# Side-chain variants of a minibinder against a DUF423-domain-containing protein

The binder covers a helical, largely hydrophobic surface of a eukaryotic DUF423-domain-containing protein. Aliphatic side chains and proline make up much of this surface, interrupted by small residues and an arginine.

Target sequence: MRGNGERRRRPAQQPTAQQQLEAAQLAMSSLPLSPSSSVMRTGALFGFAAVALGAFGAHGLKNIISDQHLLKSWETAAHYQLVHSVMLCMCGTLGNQVSNRTSNLFSLGTILFSGSIYGLVLTRWKVLGPVTPIGGLLLLGGWASLGVDFM

Starting binder, 71 residues: SEKYEKMLEKYEKKLAKKIKEKFEEAKELAGGDPELTFIIFLFFLVDLFEEIAFEMLDEFLELVKEDLAAN

Structure prediction before any mutation:
């Protein structure tokens, strides 16, 4: 039930402790959002790492690797990581409106997708190549699951 | 080895086939209603993408384990 913007005189000083508890419980039960600190921290960590890895790719990595295809792949990995770290922060803000499935798929998908590319660029181990599309499928699952969460 | 490429090709074909099957199944369940078809299909896609991803991961890990044991 939404308030109609009724202007009420402010309580003189403080409502009673019981009134405060009842107001908080009502506010919590009527809000669609219950933020998740764990998911928010994951998104912030991934975002921080994505900016740092992106900066390294643009400046430091060029001194080690001259292959432009590998440098472009690294940039793509950092970009995907940053985009999906923002989605994780959004999941954290939305809290219980977003299933744990959605945030788990985004988290694992990001690790496998971007992590495999970073690993491939640094080690040249071609066996890591198939991990990237596995991560991509998990990211696709995350987006689909997000859609389901708000049906 | 070419076994990783063969794994990827297998799952690409499996995924394409299953996407089509899930769309037709969703359409049947929805009685042809486009909006309901899309809703049911989206539920199916979450399960499908997750299932295929973990199946690929399991097979990938087995192939890596075989390579490490052979070397």
């Amino acid at each position: 039930m939404r308030g109609n913007g009724e202007r009420r005189r402010r309580p003189a000083q403080q409502p009673t402790a019981q009134q405060q508890l009842e107001a908080a419980q009502l506010a919590m039960s009527s809000l669609p959002l219950s933020p998740s600190s764990s998911v928010m921290r994951t998104g912030a960590l991934f975002g921080f790492a994505a900016v740092a890895l992106g900066a390294f790719g643009a400046h430091g990595l060029k001194n080690i690797i001259s292959d432009q295809h590998l440098l472009k792949s690294w940039e793509t990995a950092a970009h995907y990581q940053l985009v999906h770290s923002v989605m994780l922060c959004m999941c954290g803000t939305l809290g219980n409106q977003v299933s744990n499935r959605t945030s788990n798929l985004f988290s694992l998908g990001t690790i496998l997708f971007s992590g495999s590319i970073y690993g491939l660029v640094l080690t040249r181990w071609k066996v890591l190549g198939p991990v990237t599309p596995i991560g991509g499928l998990l990211l696709l699952g995350g987006w689909a699951s997000l859609g389901v969460d708000f049906m | 080895s070419e076994k990783y490429e063969k794994m990827l090709e297998k799952y690409e074909k499996k995924l394409a086939k299953k996407i089509k099957e899930k769309f037709e199944e969703a359409k049947e369940l929805a009685g042809g209603d486009p909006e309901l078809t899309f809703i049911i299909f989206l539920f199916f896609l979450v399960d499908l993408f997750e299932e295929i991803a973990f199946e690929m991961l399991d097979e990938f890990l087995e192939l890596v384990k075989e390579d490490l044991a052979a070397n």

The binder's second helix supplies most of the starting interface, running from target Met151 at one end to Val127 at the other. Along the way, binder Asp47 and Glu50 form salt bridges with target Arg101. The first helix adds Tyr4 and Leu8 beside target Pro130. Throughout, residues numbered above 100 belong to the target, and all edits are to the binder.

All structures and binding outcomes here are computed predictions, and none comes from an experiment. Each round is compared with the reference, the best design up to that point, and its edits are kept only if the variant becomes the new reference.

## Round 1: L42I

L42I alters a second-helix leucine that rests against target Ala144, Gly147, Val148 and Met151. The variant underperforms the starting design in silico. It cannot be placed reliably on the target, so there are no new contacts to explain why an isomer of leucine fares worse.

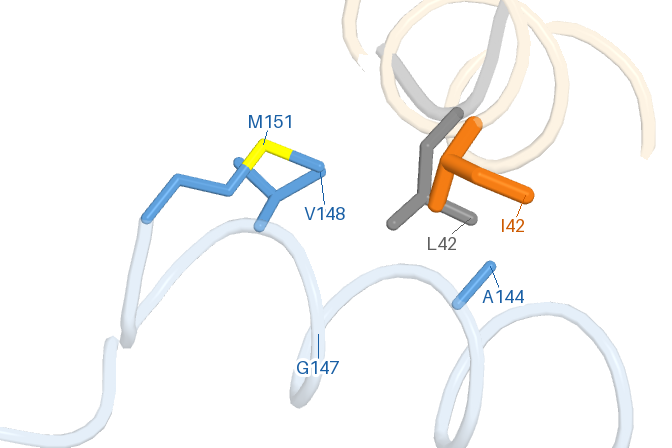
L42I laid onto the reference pose, with the old side chain in gray, the new one in orange, and target Ala144, Gly147, Val148 and Met151 in blue. These views use one predicted model apiece and draw its polar contacts as dashes; a bond that most other predictions lack is treated as absent in the text.

## Round 2: F60W

F60W enlarges an aromatic residue late in the second helix, where Phe60 touches target Val127, Pro130 and Val131. The edit is predicted to strengthen binding greatly, and the variant becomes the reference.

Trp60 keeps those contacts and adds a hydrogen bond to the backbone of Val127. Elsewhere, binder Met7 now meets Pro130, and Phe49 reaches Leu137. The indole probably suits this site because it combines a broad nonpolar face with an NH donor, which phenylalanine lacks.

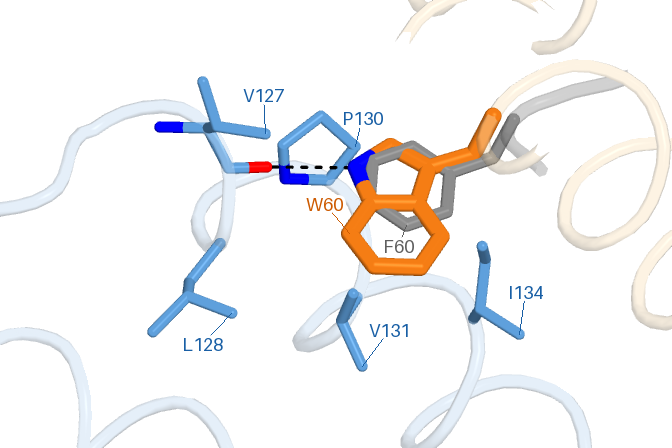
F60W beside target Val127, Leu128, Pro130, Val131 and Ile134.

## Round 3: A53I and F54Q

A53I and F54Q change neighbors in the second helix: Ala53 lies against target Leu137 and Leu138, and Phe54 against Leu108 and Leu138. The pair scores far below the reference, and no dependable binding geometry emerges. Isoleucine may crowd a close approach between helices, while glutamine puts a polar group among leucines. Either could account for the loss.

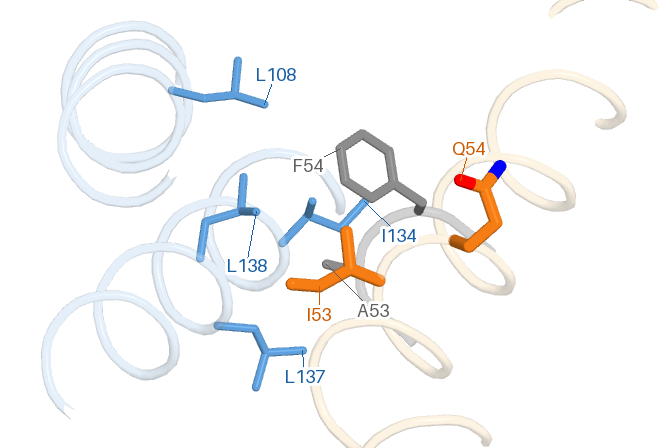
A53I and F54Q with target Leu108, Ile134, Leu137 and Leu138.

## Round 4: L42V

L42V shortens the leucine that contacts target Ala144, Gly147, Val148 and Met151. The modelled interaction is essentially unchanged, and the reference keeps Leu42. Val42 touches only Met151, which suggests that the other contacts are dispensable. Because valine and isoleucine are both β-branched, branching alone cannot explain round 1.

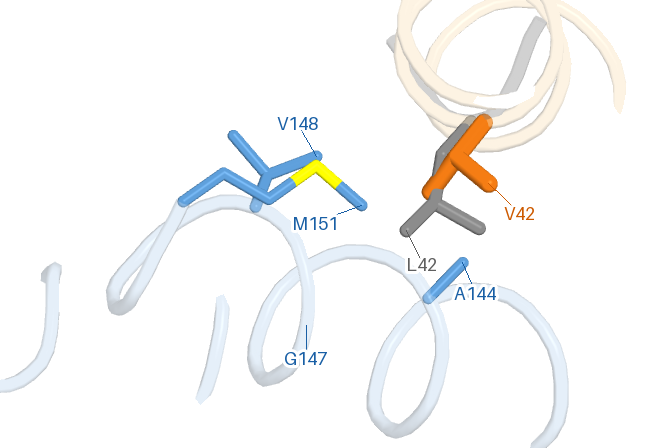
L42V near target Ala144, Gly147, Val148 and Met151.

## Round 5: I39F and A53Y

I39F and A53Y introduce aromatic rings where Ile39 touches target Met151 and Ala53 touches Leu137 and Leu138. By the score, this variant is far inferior to the reference. Its position on the target is uncertain. Tyrosine plausibly needs more room than the alanine site offers, although Phe39 may also contribute.

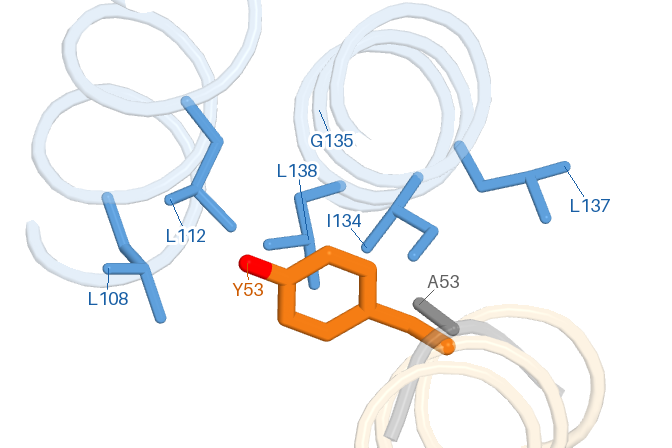
A53Y laid onto the reference pose, near target Leu108, Leu112, Ile134, Leu137 and Leu138.

## Round 6: F49W and A53V

F49W expands the ring covering target Leu137, Leu140 and Gly141, while A53V adds bulk to the alanine beside Leu137 and Leu138. Together they are predicted to weaken binding sharply. No convincing complex is obtained. Both edits preserve hydrophobicity, so excess volume at one or both sites is a reasonable explanation.

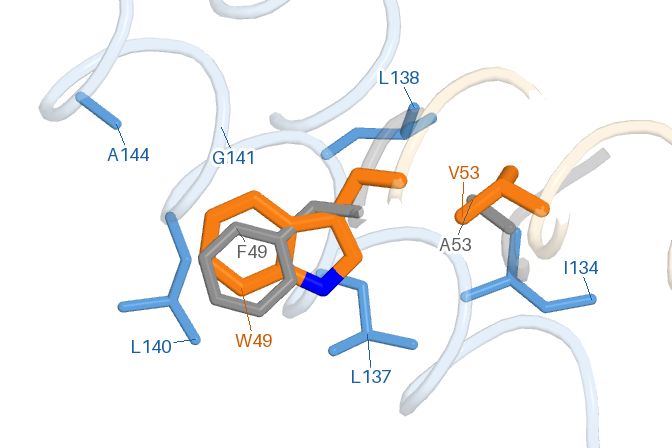
F49W and A53V with target Leu137, Leu138, Leu140 and Gly141.

## Round 7: L8F and F43M

L8F changes a first-helix contact with target Pro130, and F43M a second-helix contact with Val148. The modelled interaction gets weaker. Phe8 sits against Pro133 instead of Pro130, whereas Met43 still meets Val148. The shift away from Pro130 may be costly, but the effects of the two edits cannot be separated.

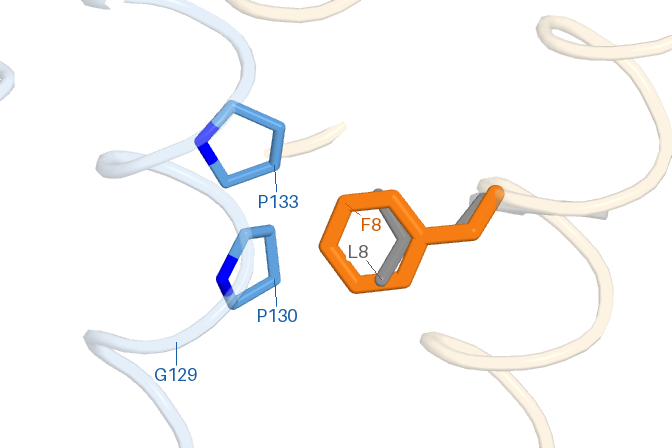
L8F beside target Gly129, Pro130 and Pro133.

## Round 8: V46T and W60L

V46T puts a hydroxyl where Val46 touches target Arg101, Ala144 and Ser145. W60L replaces the indole that hydrogen-bonds to Val127 and covers Val127, Pro130 and Val131. The variant underperforms the reference in silico by a wide margin.

Thr46 makes a backbone hydrogen bond to Arg101 and stays against Arg101 and Ser145, but leaves Ala144. Leu60 loses both the hydrogen bond and Val131. Binder Val64 gains contact with Val127, while Leu42 parts from Gly147 and Val148. Losing the indole probably matters, given round 2, and added polarity at position 46 may compound it.

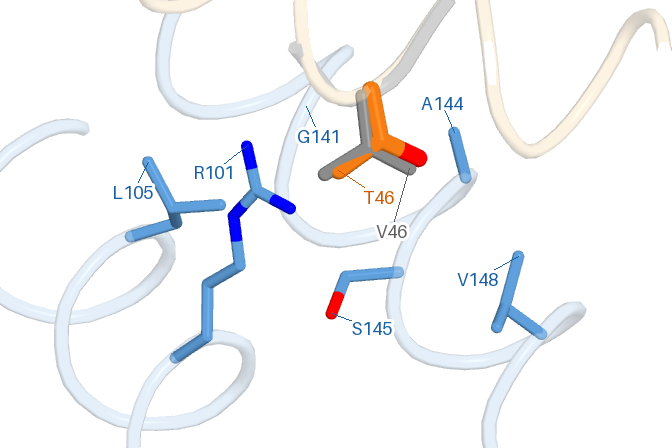
V46T among target Arg101, Leu105, Ala144 and Ser145.

## Round 9: F38M and L42M

F38M and L42M place methionines a turn apart in the second helix. Phe38 touches target Met151, and Leu42 touches Ala144, Gly147, Val148 and Met151. This design scores above the reference and replaces it, carrying both edits forward with Trp60.

Met38 has no persistent contact with the target, Met42 retains Ala144 and Met151, and binder Phe49 loses Leu137. Flexible side chains may settle more easily here, but the contacts do not explain the gain, and neither edit can be credited alone.

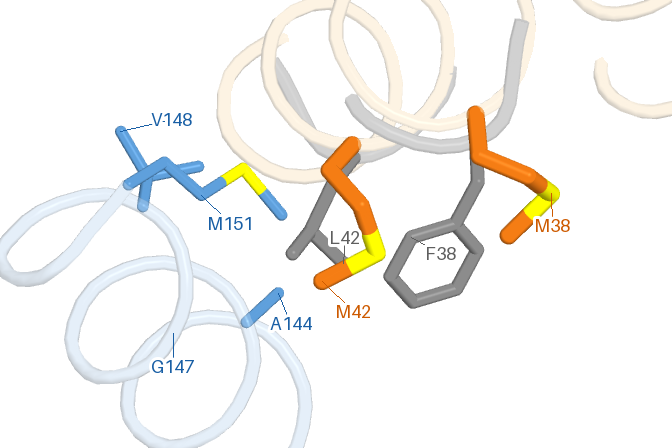
F38M and L42M with target Ala144, Gly147, Val148 and Met151.

## Round 10: A53I and V64I

A53I enlarges the alanine against target Leu137 and Leu138, and V64I extends a second-helix valine that only grazes Val127. The modelled interaction gets much weaker, with no well-defined bound arrangement. Since Val64 is peripheral, crowding at position 53 is the likelier cause, in keeping with rounds 3, 5 and 6.

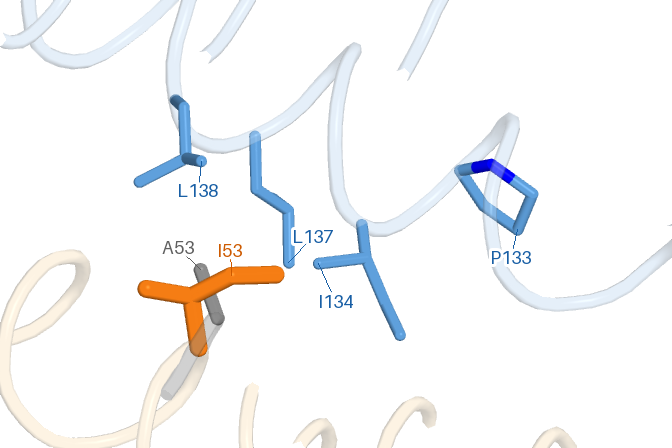
A53I laid onto the reference pose, beside target Pro133, Ile134, Leu137 and Leu138.

## Round 11: F43I and I52W

F43I removes a ring that contacts target Val148, and I52W adds one farther along the second helix, where Ile52 meets Leu137. The combination scores far below the reference.

Ile43 keeps Val148, but Trp52 only brushes Leu137. New contacts from binder Leu8 to Pro133 and from Phe49 to Leu137 evidently do not compensate. Tryptophan may fit poorly at position 52, though this round does not isolate it.

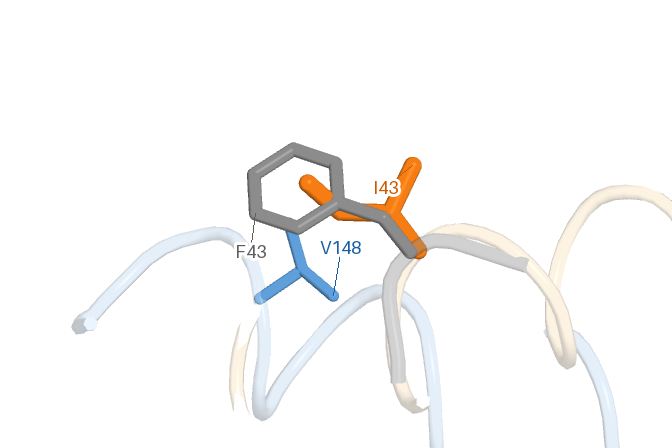
F43I next to target Val148.

## Round 12: F49K and L57M

F49K replaces the ring lying over target Leu140 and Gly141, and L57M alters a second-helix contact with Ile134. These edits are predicted to weaken binding severely, and the binder's placement is unresolved. Glycine leaves room for a flat ring to approach the target helix, so a charged lysine seems a poor substitute, although Met57 could share responsibility.

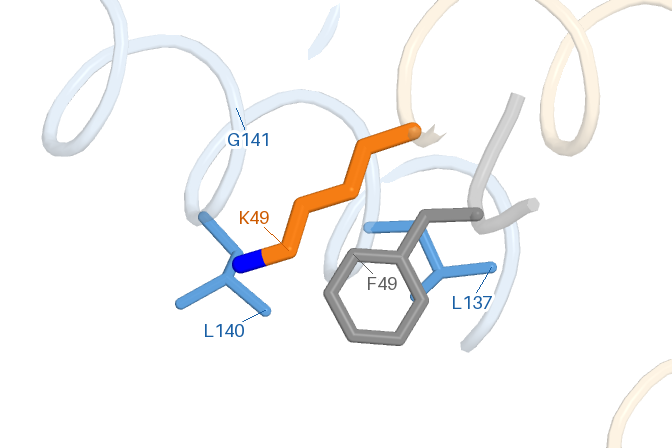
F49K with target Leu137, Leu140 and Gly141.

## Round 13: I39K and F43I

I39K introduces a charge where Ile39 touches target Met151, and F43I again replaces the ring against Val148. The variant outperforms the reference in silico and takes its place, so both edits are kept.

Lys39 still contacts Met151, and Ile43 spans Val148 and Met151, while binder Met42 loses Met151. At this edge of the interface, lysine may pack through its methylenes and leave its charge in solvent. Either edit may supply the gain, but the result points to I52W as the main liability in round 11.

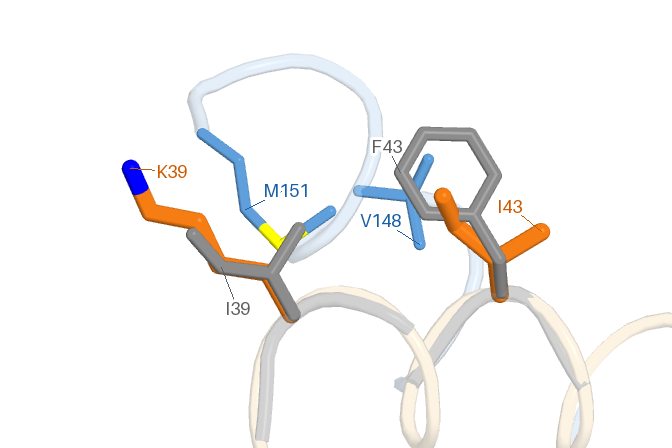
I39K and F43I beside target Val148 and Met151.

## Round 14: W60R

W60R exchanges the tryptophan that covers target Val127, Pro130 and Val131 and hydrogen-bonds to the Val127 backbone. The result is far inferior by the score.

Arg60 keeps Val127 and Pro130 but loses Val131 and the hydrogen bond. In the binder's first helix, Tyr4 loses Val127 and Leu8 loses Pro130. Although arginine can donate hydrogen bonds, its charge and flexibility probably suit this nonpolar patch poorly.

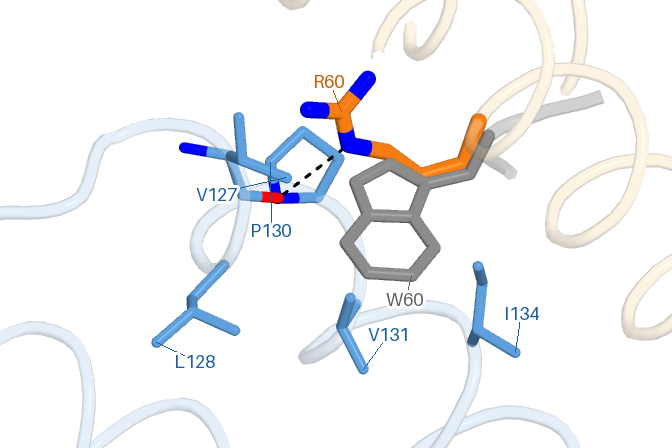
W60R near target Val127, Leu128, Pro130, Val131 and Ile134.

## Round 15: L57M

L57M, now on its own, replaces the leucine resting on target Ile134. The variant scores about level with the reference, so Leu57 stays. Met57 touches Leu112 as well as Ile134, and binder Met42 regains Met151, so added contacts need not improve a prediction. This tolerance implicates F49K in round 12, although the background differs slightly.

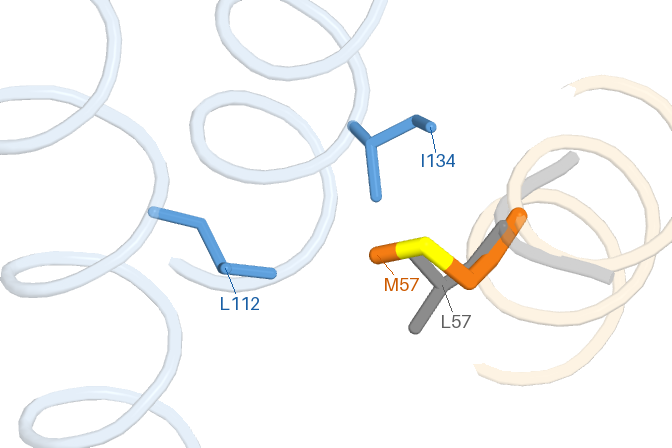
L57M with target Leu112 and Ile134.

## Round 16: W60T

W60T puts a small polar residue in place of the indole that meets target Val127, Pro130 and Val131. The modelled interaction gets weaker, and Trp60 is retained.

Thr60 reaches only Pro130 and makes no hydrogen bond to Val127. Binder Met56 gains Pro133, while Phe54 loses Leu108. Threonine appears too short to span the patch, though it costs less than arginine, perhaps because it is uncharged.

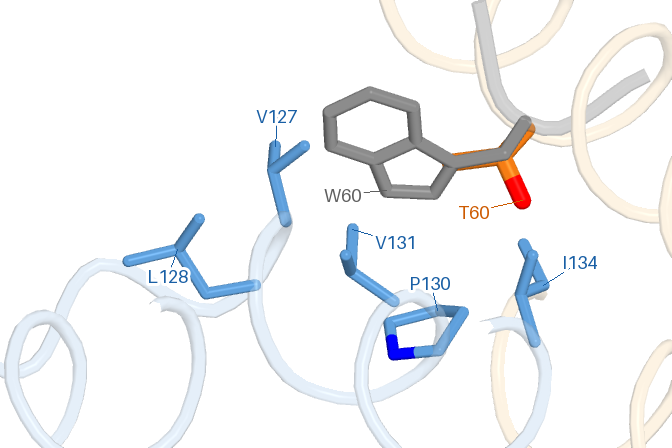
W60T beside target Val127, Leu128, Pro130, Val131 and Ile134.

## The best design and what the target favors

The best design is the reference from round 13, carrying F38M, I39K, L42M, F43I and F60W. It scores far above the start, and its interface is predicted with confidence.

Final binder: SEKYEKMLEKYEKKLAKKIKEKFEEAKELAGGDPELTMKIFMIFLVDLFEEIAFEMLDEWLELVKEDLAAN

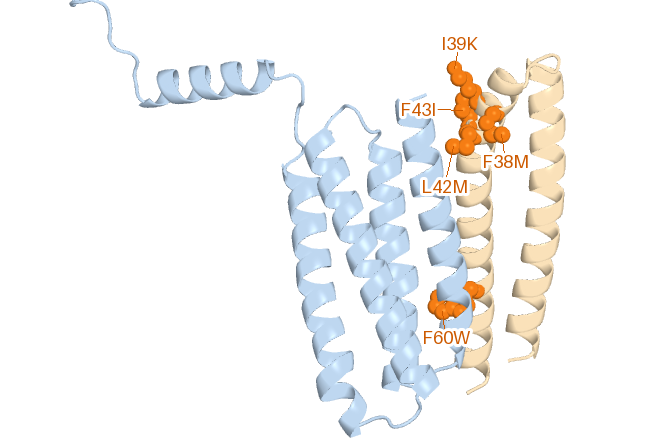
The final complex, with the target in pale blue, the binder in pale orange and the side chains that differ from the start as orange spheres.

The predictions favor a long helix with a mostly hydrophobic face and tryptophan at position 60, where it covers target Val127, Pro130 and Val131 and hydrogen-bonds to the backbone. Binder Tyr4, Met7 and Leu8 support this end around Pro130. Asp47 and Glu50 pair with target Arg101, although no round tests their contribution.

In the middle, the predictions favor keeping Val46, Phe49, Ile52, Phe54 and especially the small Ala53, with the caveat that all were changed only in paired edits. Position 57 accepts leucine or methionine. The end near target Met151 is more permissive, and there the favored pairs are Met38 with Met42 and Lys39 with Ile43.

The predictions argue against added bulk at positions 52 and 53, lysine at 49, isoleucine at 42, and small or charged replacements for Trp60.